The target was the head-to-tail stopper from Streptosporangiaceae.

Target sequence: MTDRVLEQALADGRREALALMRDTCTIERKSGTSFDPTTGKNTATWAPVYTGPCRVKATAAGNDVQFGEGEATLHKYEIRLPWDAAPEVRREDRVTVTASDDQWVLGRHLEVVDVGFNGTSTARRITVEDRS

Starting binder sequence: GEIRTVTDANGTTFVFDVDYDDHEVYLIDADGNATLYKDNDDYVLIVLEDKDGDIVFVAVDFDDEEIYVFQEDDDGNDVLIIIDADGNQTIYIQ

Structure prediction before any mutation:
């Protein structure tokens, strides 16, 4: 049996974590393809899974994202969502950060590569990569 | 009140002066300055940043005299630390 105060404190922590989510994202799932007569190719179509607050954090391994000759870059981010948000988010879903102070991440299409679950988290974590 | 020292998963130490009767917690910084936190008669929740820049949620349970720490460690794991009234820690890594 979980302690009543512990449960209340976790719920309060989840509200505080939400208050720290100052970015906004959308998460979409491939719903099919459509023919693009301009290109003569099929293109993916996308259906919404989530729109709302998030907190975008670069991973420790990907902190120093550099472009240019002689440097490899890995564009990994961790995105914190409200703890109960979009429980069906899964690998290969597409995330777009639509509001953030991080100008580099804005508007980029990011692919979900890992989804974390646990019962004591203050936020839901997903790992995304720029694989465009 | 009672001085309680909390060390988070990343080695950051926070010092609190806890008044269990008045349900008040003071966070004591390195210069000895105190910041008052007060929420309700059951617990107080304090949002902190550790030395690594990670957000740490500290809850002080006034009835059980326990402290709960919710945080992420440097590897991205969710951590719950429970510190009992005697100062014994139990660490849960998710």
């Amino acid at each position: 049996m979980t302690d009543r105060v512990l449960e209340q404190a976790l719920a309060d922590g989840r509200r505080e974590a939400l208050a720290l989510m100052r970015d906004t994202c959308t998460i979409e799932r491939k719903s099919g393809t459509s023919f693009d007569p301009t290109t003569g190719k099929n293109t993916a179509t996308w259906a919404p899974v989530y729109t709302g607050p998030c907190r975008v954090k670069a991973t420790a391994a990907g902190n120093d994202v550099q472009f240019g000759e002689g440097e490899a870059t890995l564009h990994k981010y961790e995105i914190r969502l409200p703890w109960d948000a979009a429980p069906e988010v899964r690998r290969e879903d597409r995330v777009t950060v639509t509001a953030s102070d991080d100008q580099w991440v804005l508007g980029r299409h990011l692919e979900v590569v890992d989804v974390g679950f646990n019962g004591t988290s203050t936020a839901r974590r997903i790992t995304v990569e720029d694989r465009s | 009140g009672e001085i309680r020292t909390v060390t988070d998963a990343n080695g950051t130490t926070f010092v609190f002066d806890v008044d269990y009767d008045d349900h008040e917690v003071y966070l004591i910084d390195a210069d000895g300055n105190a910041t008052l936190y007060k929420d309700n008669d059951d617990y107080v929740l304090i949002v902190l940043e550790d030395k690594d820049g990670d957000i740490v949620f500290v809850a002080v349970d006034f009835d059980d005299e326990e402290i709960y720490v919710f945080q992420e460690d440097d590897d991205g794991n969710d951590v719950l630390i429970i510190i009992d009234a005697d100062g014994n820690q139990t660490i849960y890594i998710q």

Every structure and binding outcome described here was predicted by computation rather than measured.

## Step 1: Position 45

With p.Leu45Val, predicted binding suffered severely. Leu45, on the binder's fifth strand, had rested against Asp12 in a target helix, whereas the variant could not be placed reliably on the target. The shorter, β-branched valine probably lacked the reach to support this helix, and the starting design remained the current lead.

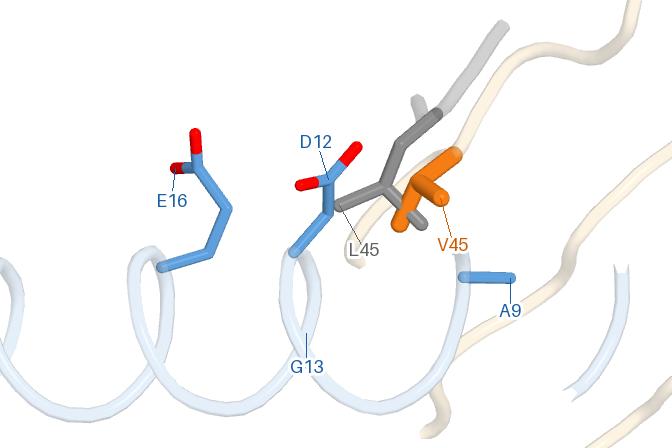
The p.Leu45Val swap beside target Ala9, Asp12, Gly13 and Glu16, with the old side chain gray, the new one orange and target residues blue. Only one of the repeated predictions is pictured each time, with dashes for its possible hydrogen bonds; the text counts only contacts that most of the models share.

## Step 2: Positions 78 and 80

Placed in the current lead, p.Asp78Glu and p.Leu80Gln shifted predicted binding unfavorably. On the binder's eighth strand, Asp78 had formed hydrogen bonds to target Asn118 and Ser121 and a salt bridge to target Arg125; glutamate merely lay against Ser121. Binder Leu80 had covered target Leu6, but glutamine only grazed it and target Thr120. Either loss could have mattered, and neither swap was kept.

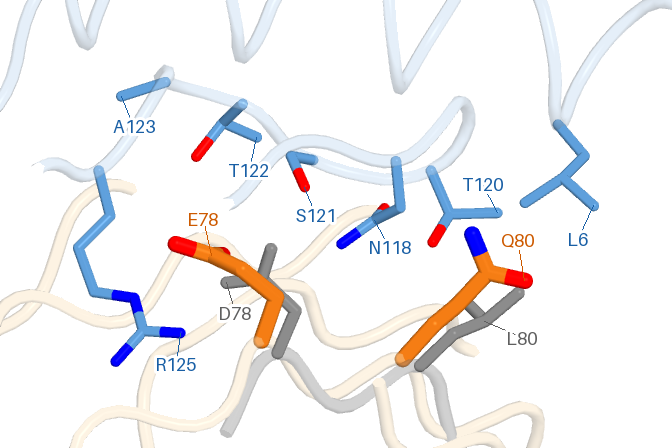
The p.Asp78Glu and p.Leu80Gln swaps near target Leu6, Asn118, Ser121 and Arg125.

## Step 3: Position 63

Once p.Asp63Val was in the sequence, predicted affinity was higher. This binder loop position had lacked a stable partner, but valine met target Val5, plausibly extending the hydrophobic interface. Elsewhere, binder Phe70 reached target Thr122 and binder Asp78 paired with target Arg80, while binder Glu72 lost its salt bridge to target Arg125. The variant became the current lead.

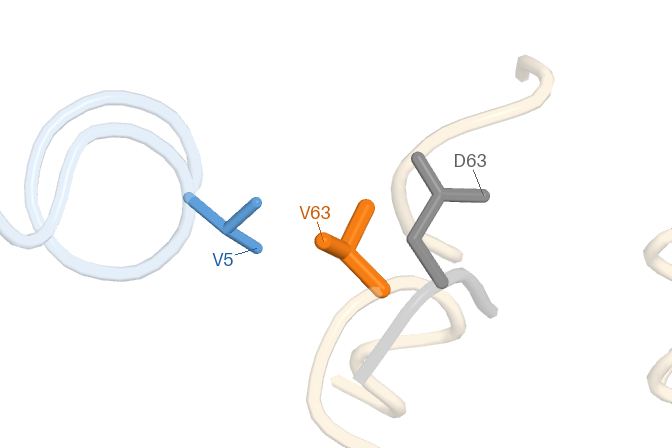
The p.Asp63Val swap beside target Val5.

## Step 4: Positions 43 and 70

In the case of p.Tyr43His with p.Phe70Met, modelled binding suffered. Binder His43 kept the tyrosine's hydrogen bond to target Asp12, but lost the packing against that residue and the hydrogen bond to the target's Gln8 backbone. Binder Met70 no longer reached target Leu6. The larger rings may have covered the helix better, although their contributions could not be separated. Both swaps were dropped.

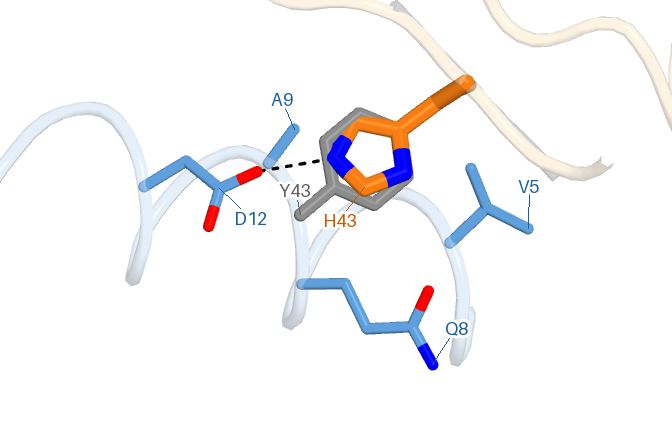
The p.Tyr43His swap with target Val5, Gln8, Ala9 and Asp12.

## Step 5: Positions 61 and 71

Introduced into the current lead, p.Asp61Ser and p.Gln71Ala shifted computed binding favorably. Asp61, on the binder's sixth strand, had contacted target Val5 while lying near the likewise negative target Asp3. Serine only brushed Val5 but removed that charge. Binder position 71 had no persistent contact before or after. Relief of repulsion was therefore the likelier explanation, though neither swap was tested alone. Both were carried forward.

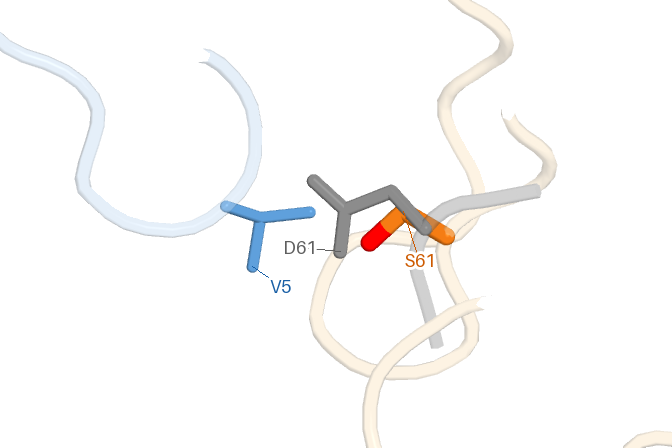
The p.Asp61Ser swap beside target Val5.

## Step 6: Position 45

With p.Leu45Phe in the sequence, expected affinity was essentially unchanged. The ring spread beyond target Asp12 to Ala9 and Gly13, but binder Tyr43 lost its contact with target Ala9 and its hydrogen bond to the target's Gln8 backbone. Gains and losses may have cancelled, and the current lead stood.

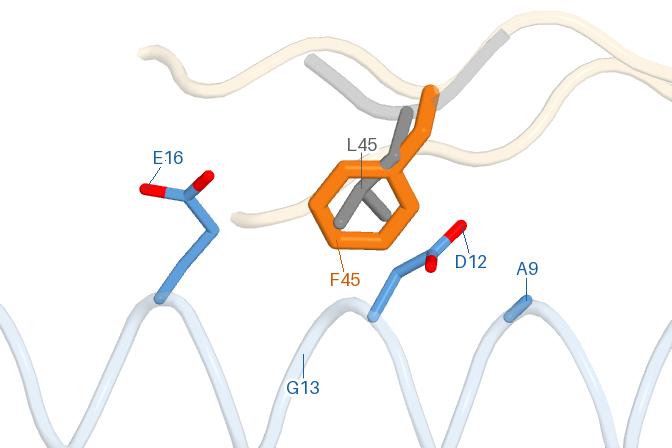
The p.Leu45Phe swap with target Ala9, Asp12, Gly13 and Glu16.

## Step 7: Positions 26 and 78

As for p.Tyr26Arg with p.Asp78Asn, predicted binding suffered. Position 26, on the binder's third strand, made no lasting target contact in either form. Binder Asn78 stayed against target Ser121, but without the aspartate's hydrogen bond to it or salt bridge to target Arg80. This pointed tentatively to position 78, and the pair was discarded.

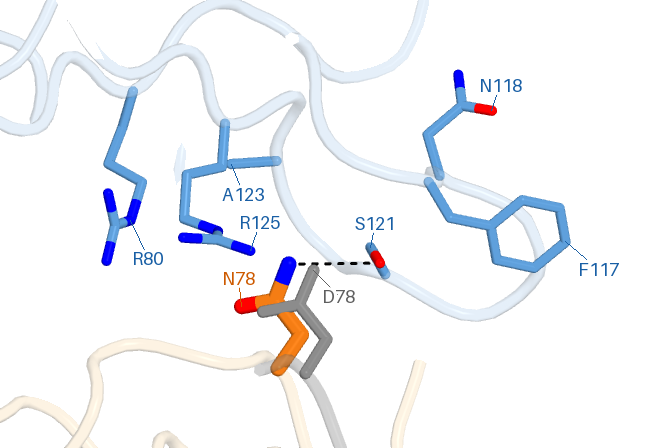
The p.Asp78Asn swap near target Arg80, Asn118, Ser121 and Arg125.

## Step 8: Position 78

Placed alone in the current lead, p.Asp78Asn shifted modelled binding unfavorably. The hydrogen bond to target Ser121 survived this time, but the neutral amide could not form the salt bridge to target Arg80. Because asparagine and aspartate are similar in shape, the result suggested that charge mattered in this background. Aspartate was retained.

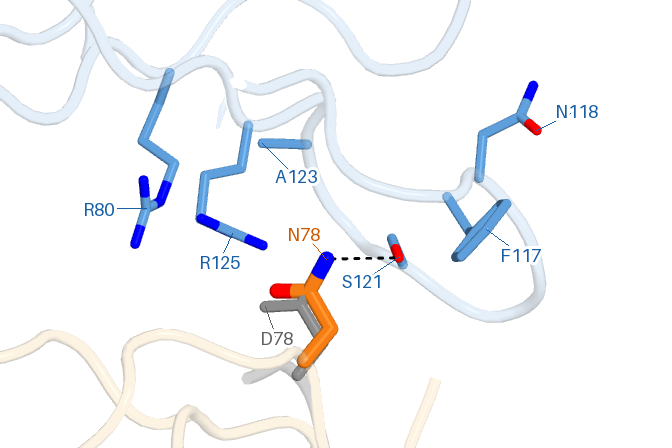
The p.Asp78Asn swap with target Arg80, Phe117, Ser121 and Ala123.

## Step 9: Positions 37 and 45

Once p.Tyr37Thr and p.Leu45Phe were present, predicted affinity was about the same. Neither residue at position 37, on the binder's fourth strand, engaged the target steadily. Binder Phe45 again covered target Ala9, Asp12 and Gly13 without an evident net benefit, and the pair was not adopted.

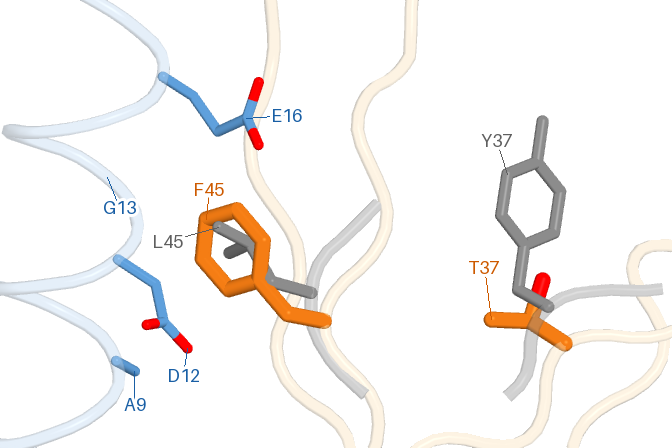
The p.Leu45Phe and p.Tyr37Thr swaps with target Ala9, Asp12, Gly13 and Glu16.

## Step 10: Positions 45 and 78

With p.Leu45Phe and p.Asp78Asn together, computed binding was largely unaffected. Binder Asn78 lost the salt bridge to target Arg80, but held target Ser121 and gained a hydrogen bond to the target's Ala123 backbone. Binder Phe45 made its broader helix contact, and binder Glu72 paired with target Arg55. These additions may have offset the cost of asparagine, but the current lead was kept.

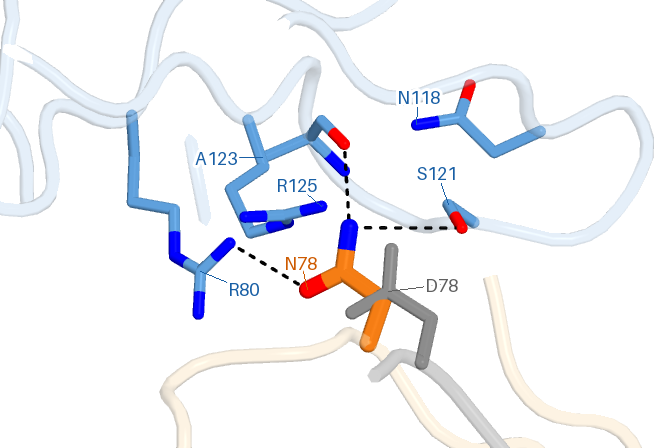
The p.Asp78Asn swap near target Arg80, Ser121, Ala123 and Arg125.

## Step 11: Position 80

When placed in the current lead, p.Leu80Gln shifted predicted binding unfavorably. Binder Leu80 had nestled against target Leu6 and Thr120, both of which glutamine scarcely reached. A polar amide seemed a poor substitute for a hydrocarbon on this largely nonpolar patch, and leucine stayed.

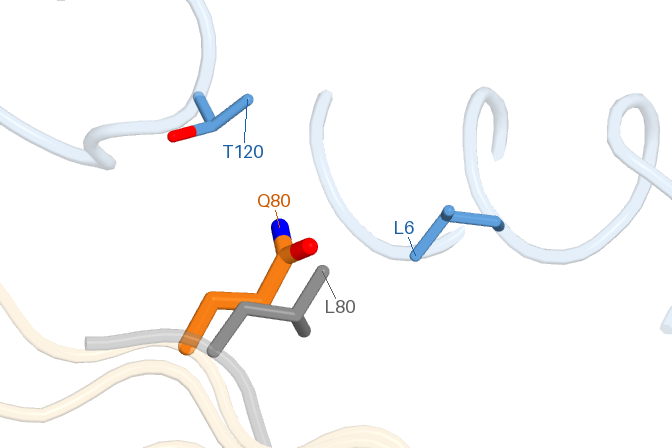
The p.Leu80Gln swap beside target Leu6 and Thr120.

## Step 12: Positions 43 and 64

Once p.Tyr43Phe and p.Asp64Glu were in the sequence, modelled affinity was roughly unchanged. Binder Phe43 preserved the ring's packing but lost the hydrogen bonds to target Gln8 and Asp12. In the binder loop, Glu64 met target Val5 and escaped the aspartate's proximity to target Asp3. Either the hydroxyl was dispensable or the loop swap compensated for it. Neither swap was carried forward.

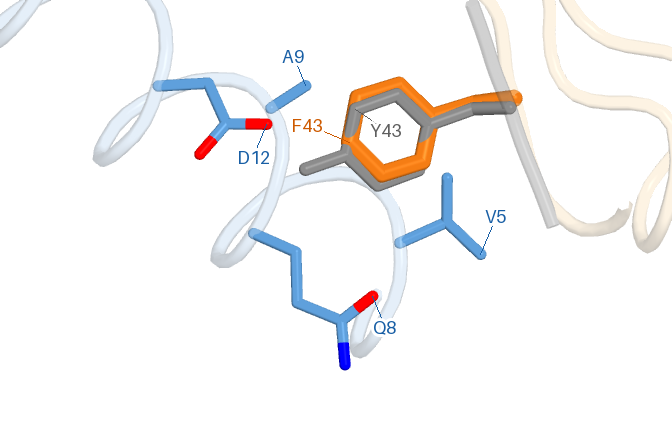
The p.Tyr43Phe swap with target Val5, Gln8, Ala9 and Asp12.

## Step 13: Positions 47, 70 and 72

In the case of p.Val47Tyr, p.Phe70Ile and p.Glu72Arg, predicted binding suffered greatly, and no dependable complex emerged. Binder Val47 had contacted target Glu16, binder Phe70 had sat among target Leu6, Ala9, Leu10 and Thr122, and binder Glu72 had paired with target Arg80. Added bulk, a lost ring and a reversed charge were all possible causes. The set was rejected.

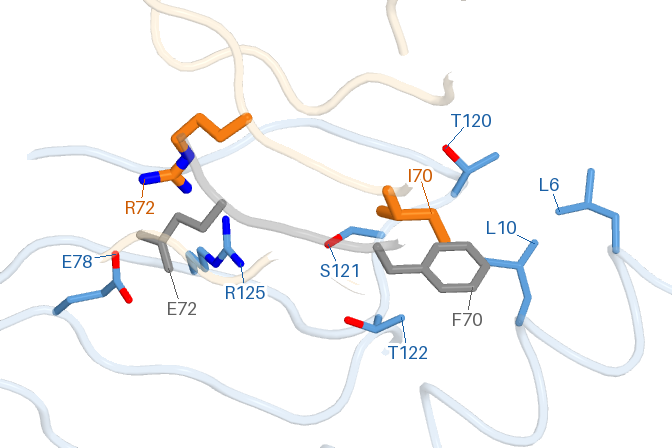
The p.Phe70Ile and p.Glu72Arg swaps near target Leu6, Leu10, Glu78, Thr122 and Arg125.

## Step 14: Positions 37 and 78

Added to the current lead, p.Tyr37Thr and p.Asp78Asn shifted expected binding unfavorably. Binder Thr37 only skimmed target Glu16. Binder Asn78 exchanged the bonds to target Arg80 and Ser121 for a hydrogen bond to the target's Phe117 backbone, and binder Leu80 lost target Thr120. New contacts with target Arg55 and Lys57 apparently did not compensate, and the pair was dropped.

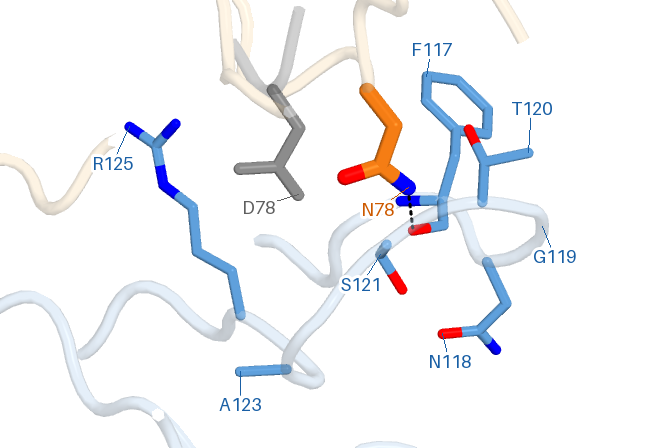
The p.Asp78Asn swap with target Phe117, Asn118, Thr120 and Ser121.

## Step 15: Position 45

Once p.Leu45His was in place, predicted affinity was lower. Histidine contacted target Glu16 as well as Asp12, but binder Tyr43 lost the same contacts as in step 6. Unlike phenylalanine, this more polar ring did not cover target Ala9 or Gly13 in return, which may explain the difference. The swap was not kept.

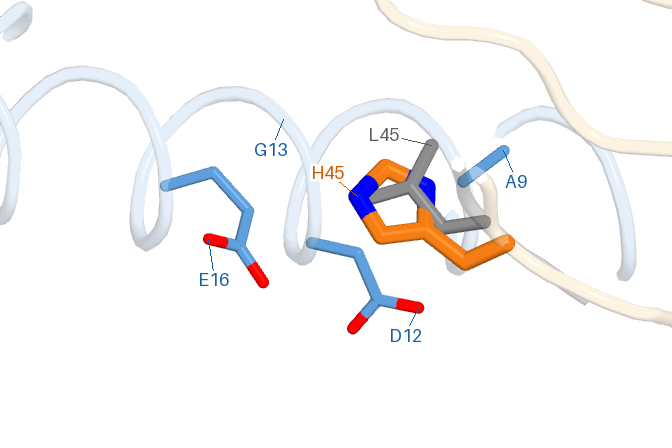
The p.Leu45His swap with target Ala9, Asp12, Gly13 and Glu16.

## Step 16: Positions 42 and 57

With p.Asp42Thr and p.Phe57Trp, modelled binding suffered severely, leaving the binder's placement uncertain. Asp42, in a binder loop, had only fringed target Val5 and Gln8, whereas binder Phe57 had fitted against target Gly13, Glu16, Ala17 and Thr122. Tryptophan may have been too large there, although the swaps were not separated. Both were discarded.

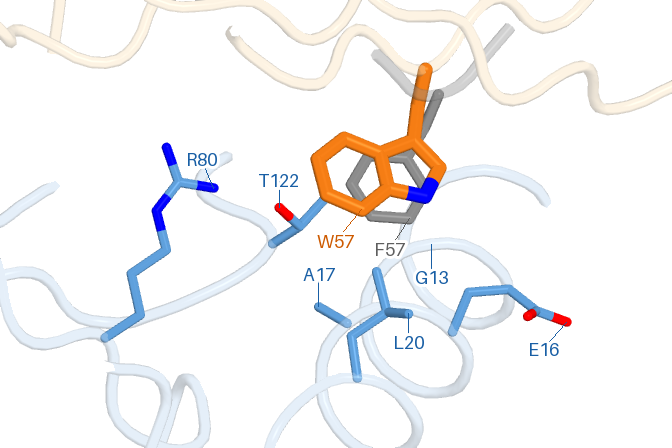
The p.Phe57Trp swap near target Gly13, Glu16, Ala17, Leu20 and Thr122.

## Step 17: Positions 45 and 68

Placed in the current lead, p.Leu45Arg and p.Tyr68Arg shifted predicted binding very unfavorably, with no trustworthy arrangement of the complex. Binder Leu45 had lain against target Asp12, while Tyr68, on the binder's seventh strand, had covered target Val5 and Leu6 and hydrogen-bonded to target Asp3. Despite the acidic neighbors, flexible charged chains probably could not replace this packing. The current lead stood.

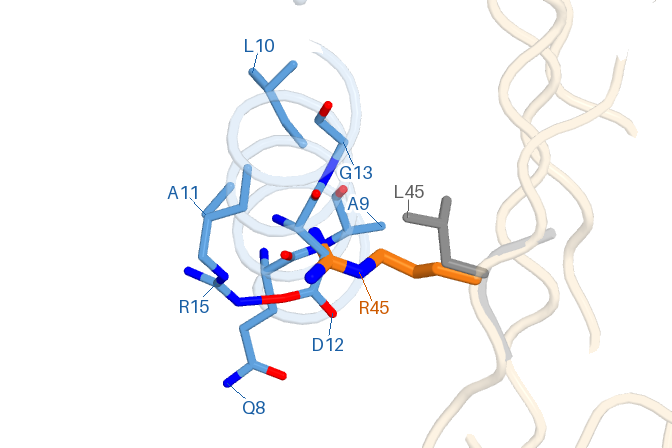
The p.Leu45Arg swap, with the variant laid onto the earlier design's pose, near target Gln8, Ala9, Asp12 and Arg15.

## Step 18: Positions 45, 68 and 77

Once p.Leu45Phe, p.Tyr68Trp and p.Asn77Gln were in the sequence, computed affinity was higher. Binder Phe45 spanned target Ala9, Asp12, Gly13 and Glu16. Binder Trp68 gave up the hydrogen bond to target Asp3 but extended its coverage to target Met1 and Ala9. Binder Gln77 lost the asparagine's faint contact with target Arg125.

Elsewhere, binder Phe57 reached target Leu20, although binder Asp78 lost its salt bridge and binder Asp39 approached the like-charged target Asp12. Since phenylalanine alone had been neutral, the broad indole was a plausible contributor, but no variant isolated it. All three swaps entered the current lead.

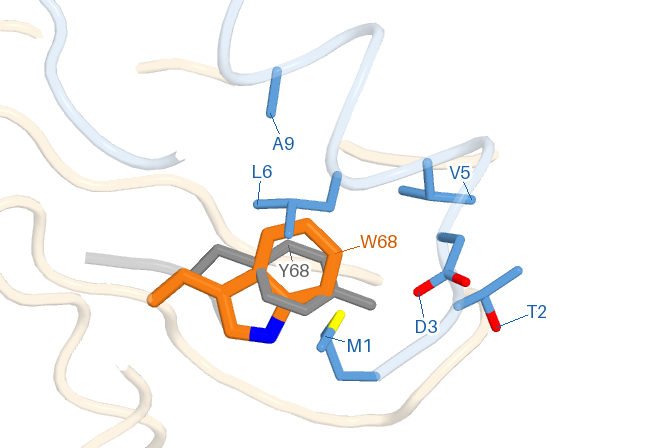
The p.Tyr68Trp swap with target Met1, Asp3, Val5, Leu6 and Ala9.

## Step 19: Positions 45 and 68

As for p.Phe45Val with p.Trp68Tyr, predicted binding suffered greatly. Binder Val45 retained only target Ala9, and binder Tyr68 only target Leu6. Binder Tyr43 also lost its hydrogen bond to target Gln8, and binder Phe57 withdrew from target Leu20. Tyrosine had served in earlier leads, so valine, already damaging in step 1, was the stronger suspect. Neither swap was kept.

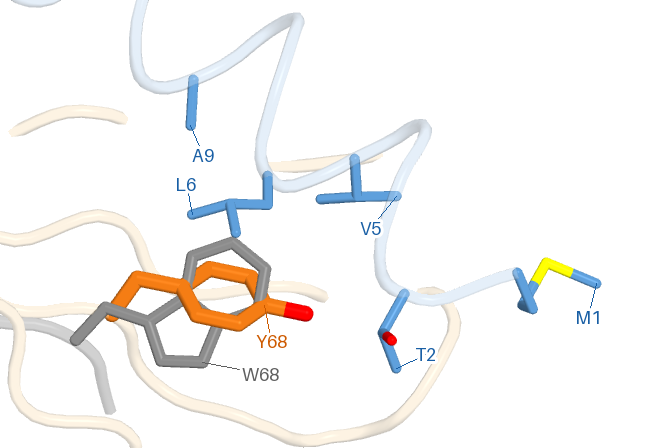
The p.Trp68Tyr swap with target Met1, Val5, Leu6 and Ala9.

## The resulting design and the target's preferences

The best design arose in step 18 and was predicted to bind far better than the start, in a confidently modelled complex. It carried p.Leu45Phe, p.Asp61Ser, p.Asp63Val, p.Tyr68Trp, p.Gln71Ala and p.Asn77Gln.

Final binder sequence: GEIRTVTDANGTTFVFDVDYDDHEVYLIDADGNATLYKDNDDYVFIVLEDKDGDIVFVAVSFVDEEIWVFAEDDDGQDVLIIIDADGNQTIYIQ

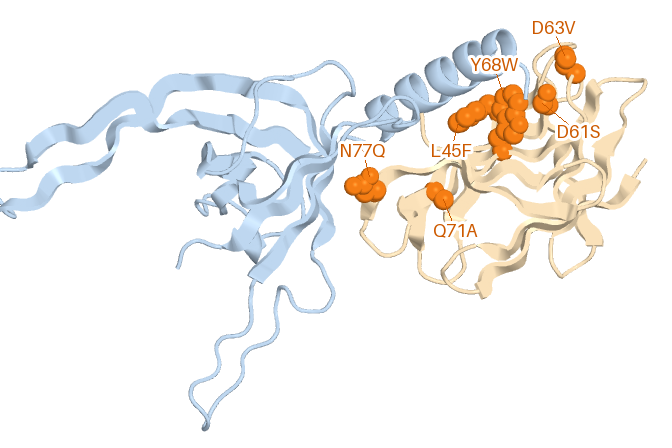
The final complex, with the target pale blue, the binder pale orange and side chains differing from the start as orange spheres.

The predictions favored a broad aromatic and hydrophobic face laid along the target's N-terminal helix. On the binder, this meant tyrosine or possibly phenylalanine at 43, leucine or phenylalanine at 45, valine at 63 and leucine at 80. Phenylalanine at 57 and 70, tryptophan at 68 and a neutral residue at 61, near target Asp3, were also favored, although only through combined swaps. Beside this face, binder Asp78 suited target Ser121 and the nearby arginines, even though its salt bridge did not persist, and binder Glu72 remained paired with target Arg80.

The predictions disfavored valine or histidine at binder position 45, glutamine at 80 and, in most backgrounds, asparagine at 78. They also weighed heavily against the combinations that put arginine at 45 and 68, enlarged 57 to tryptophan, or altered 47 and 70 while reversing the charge at 72.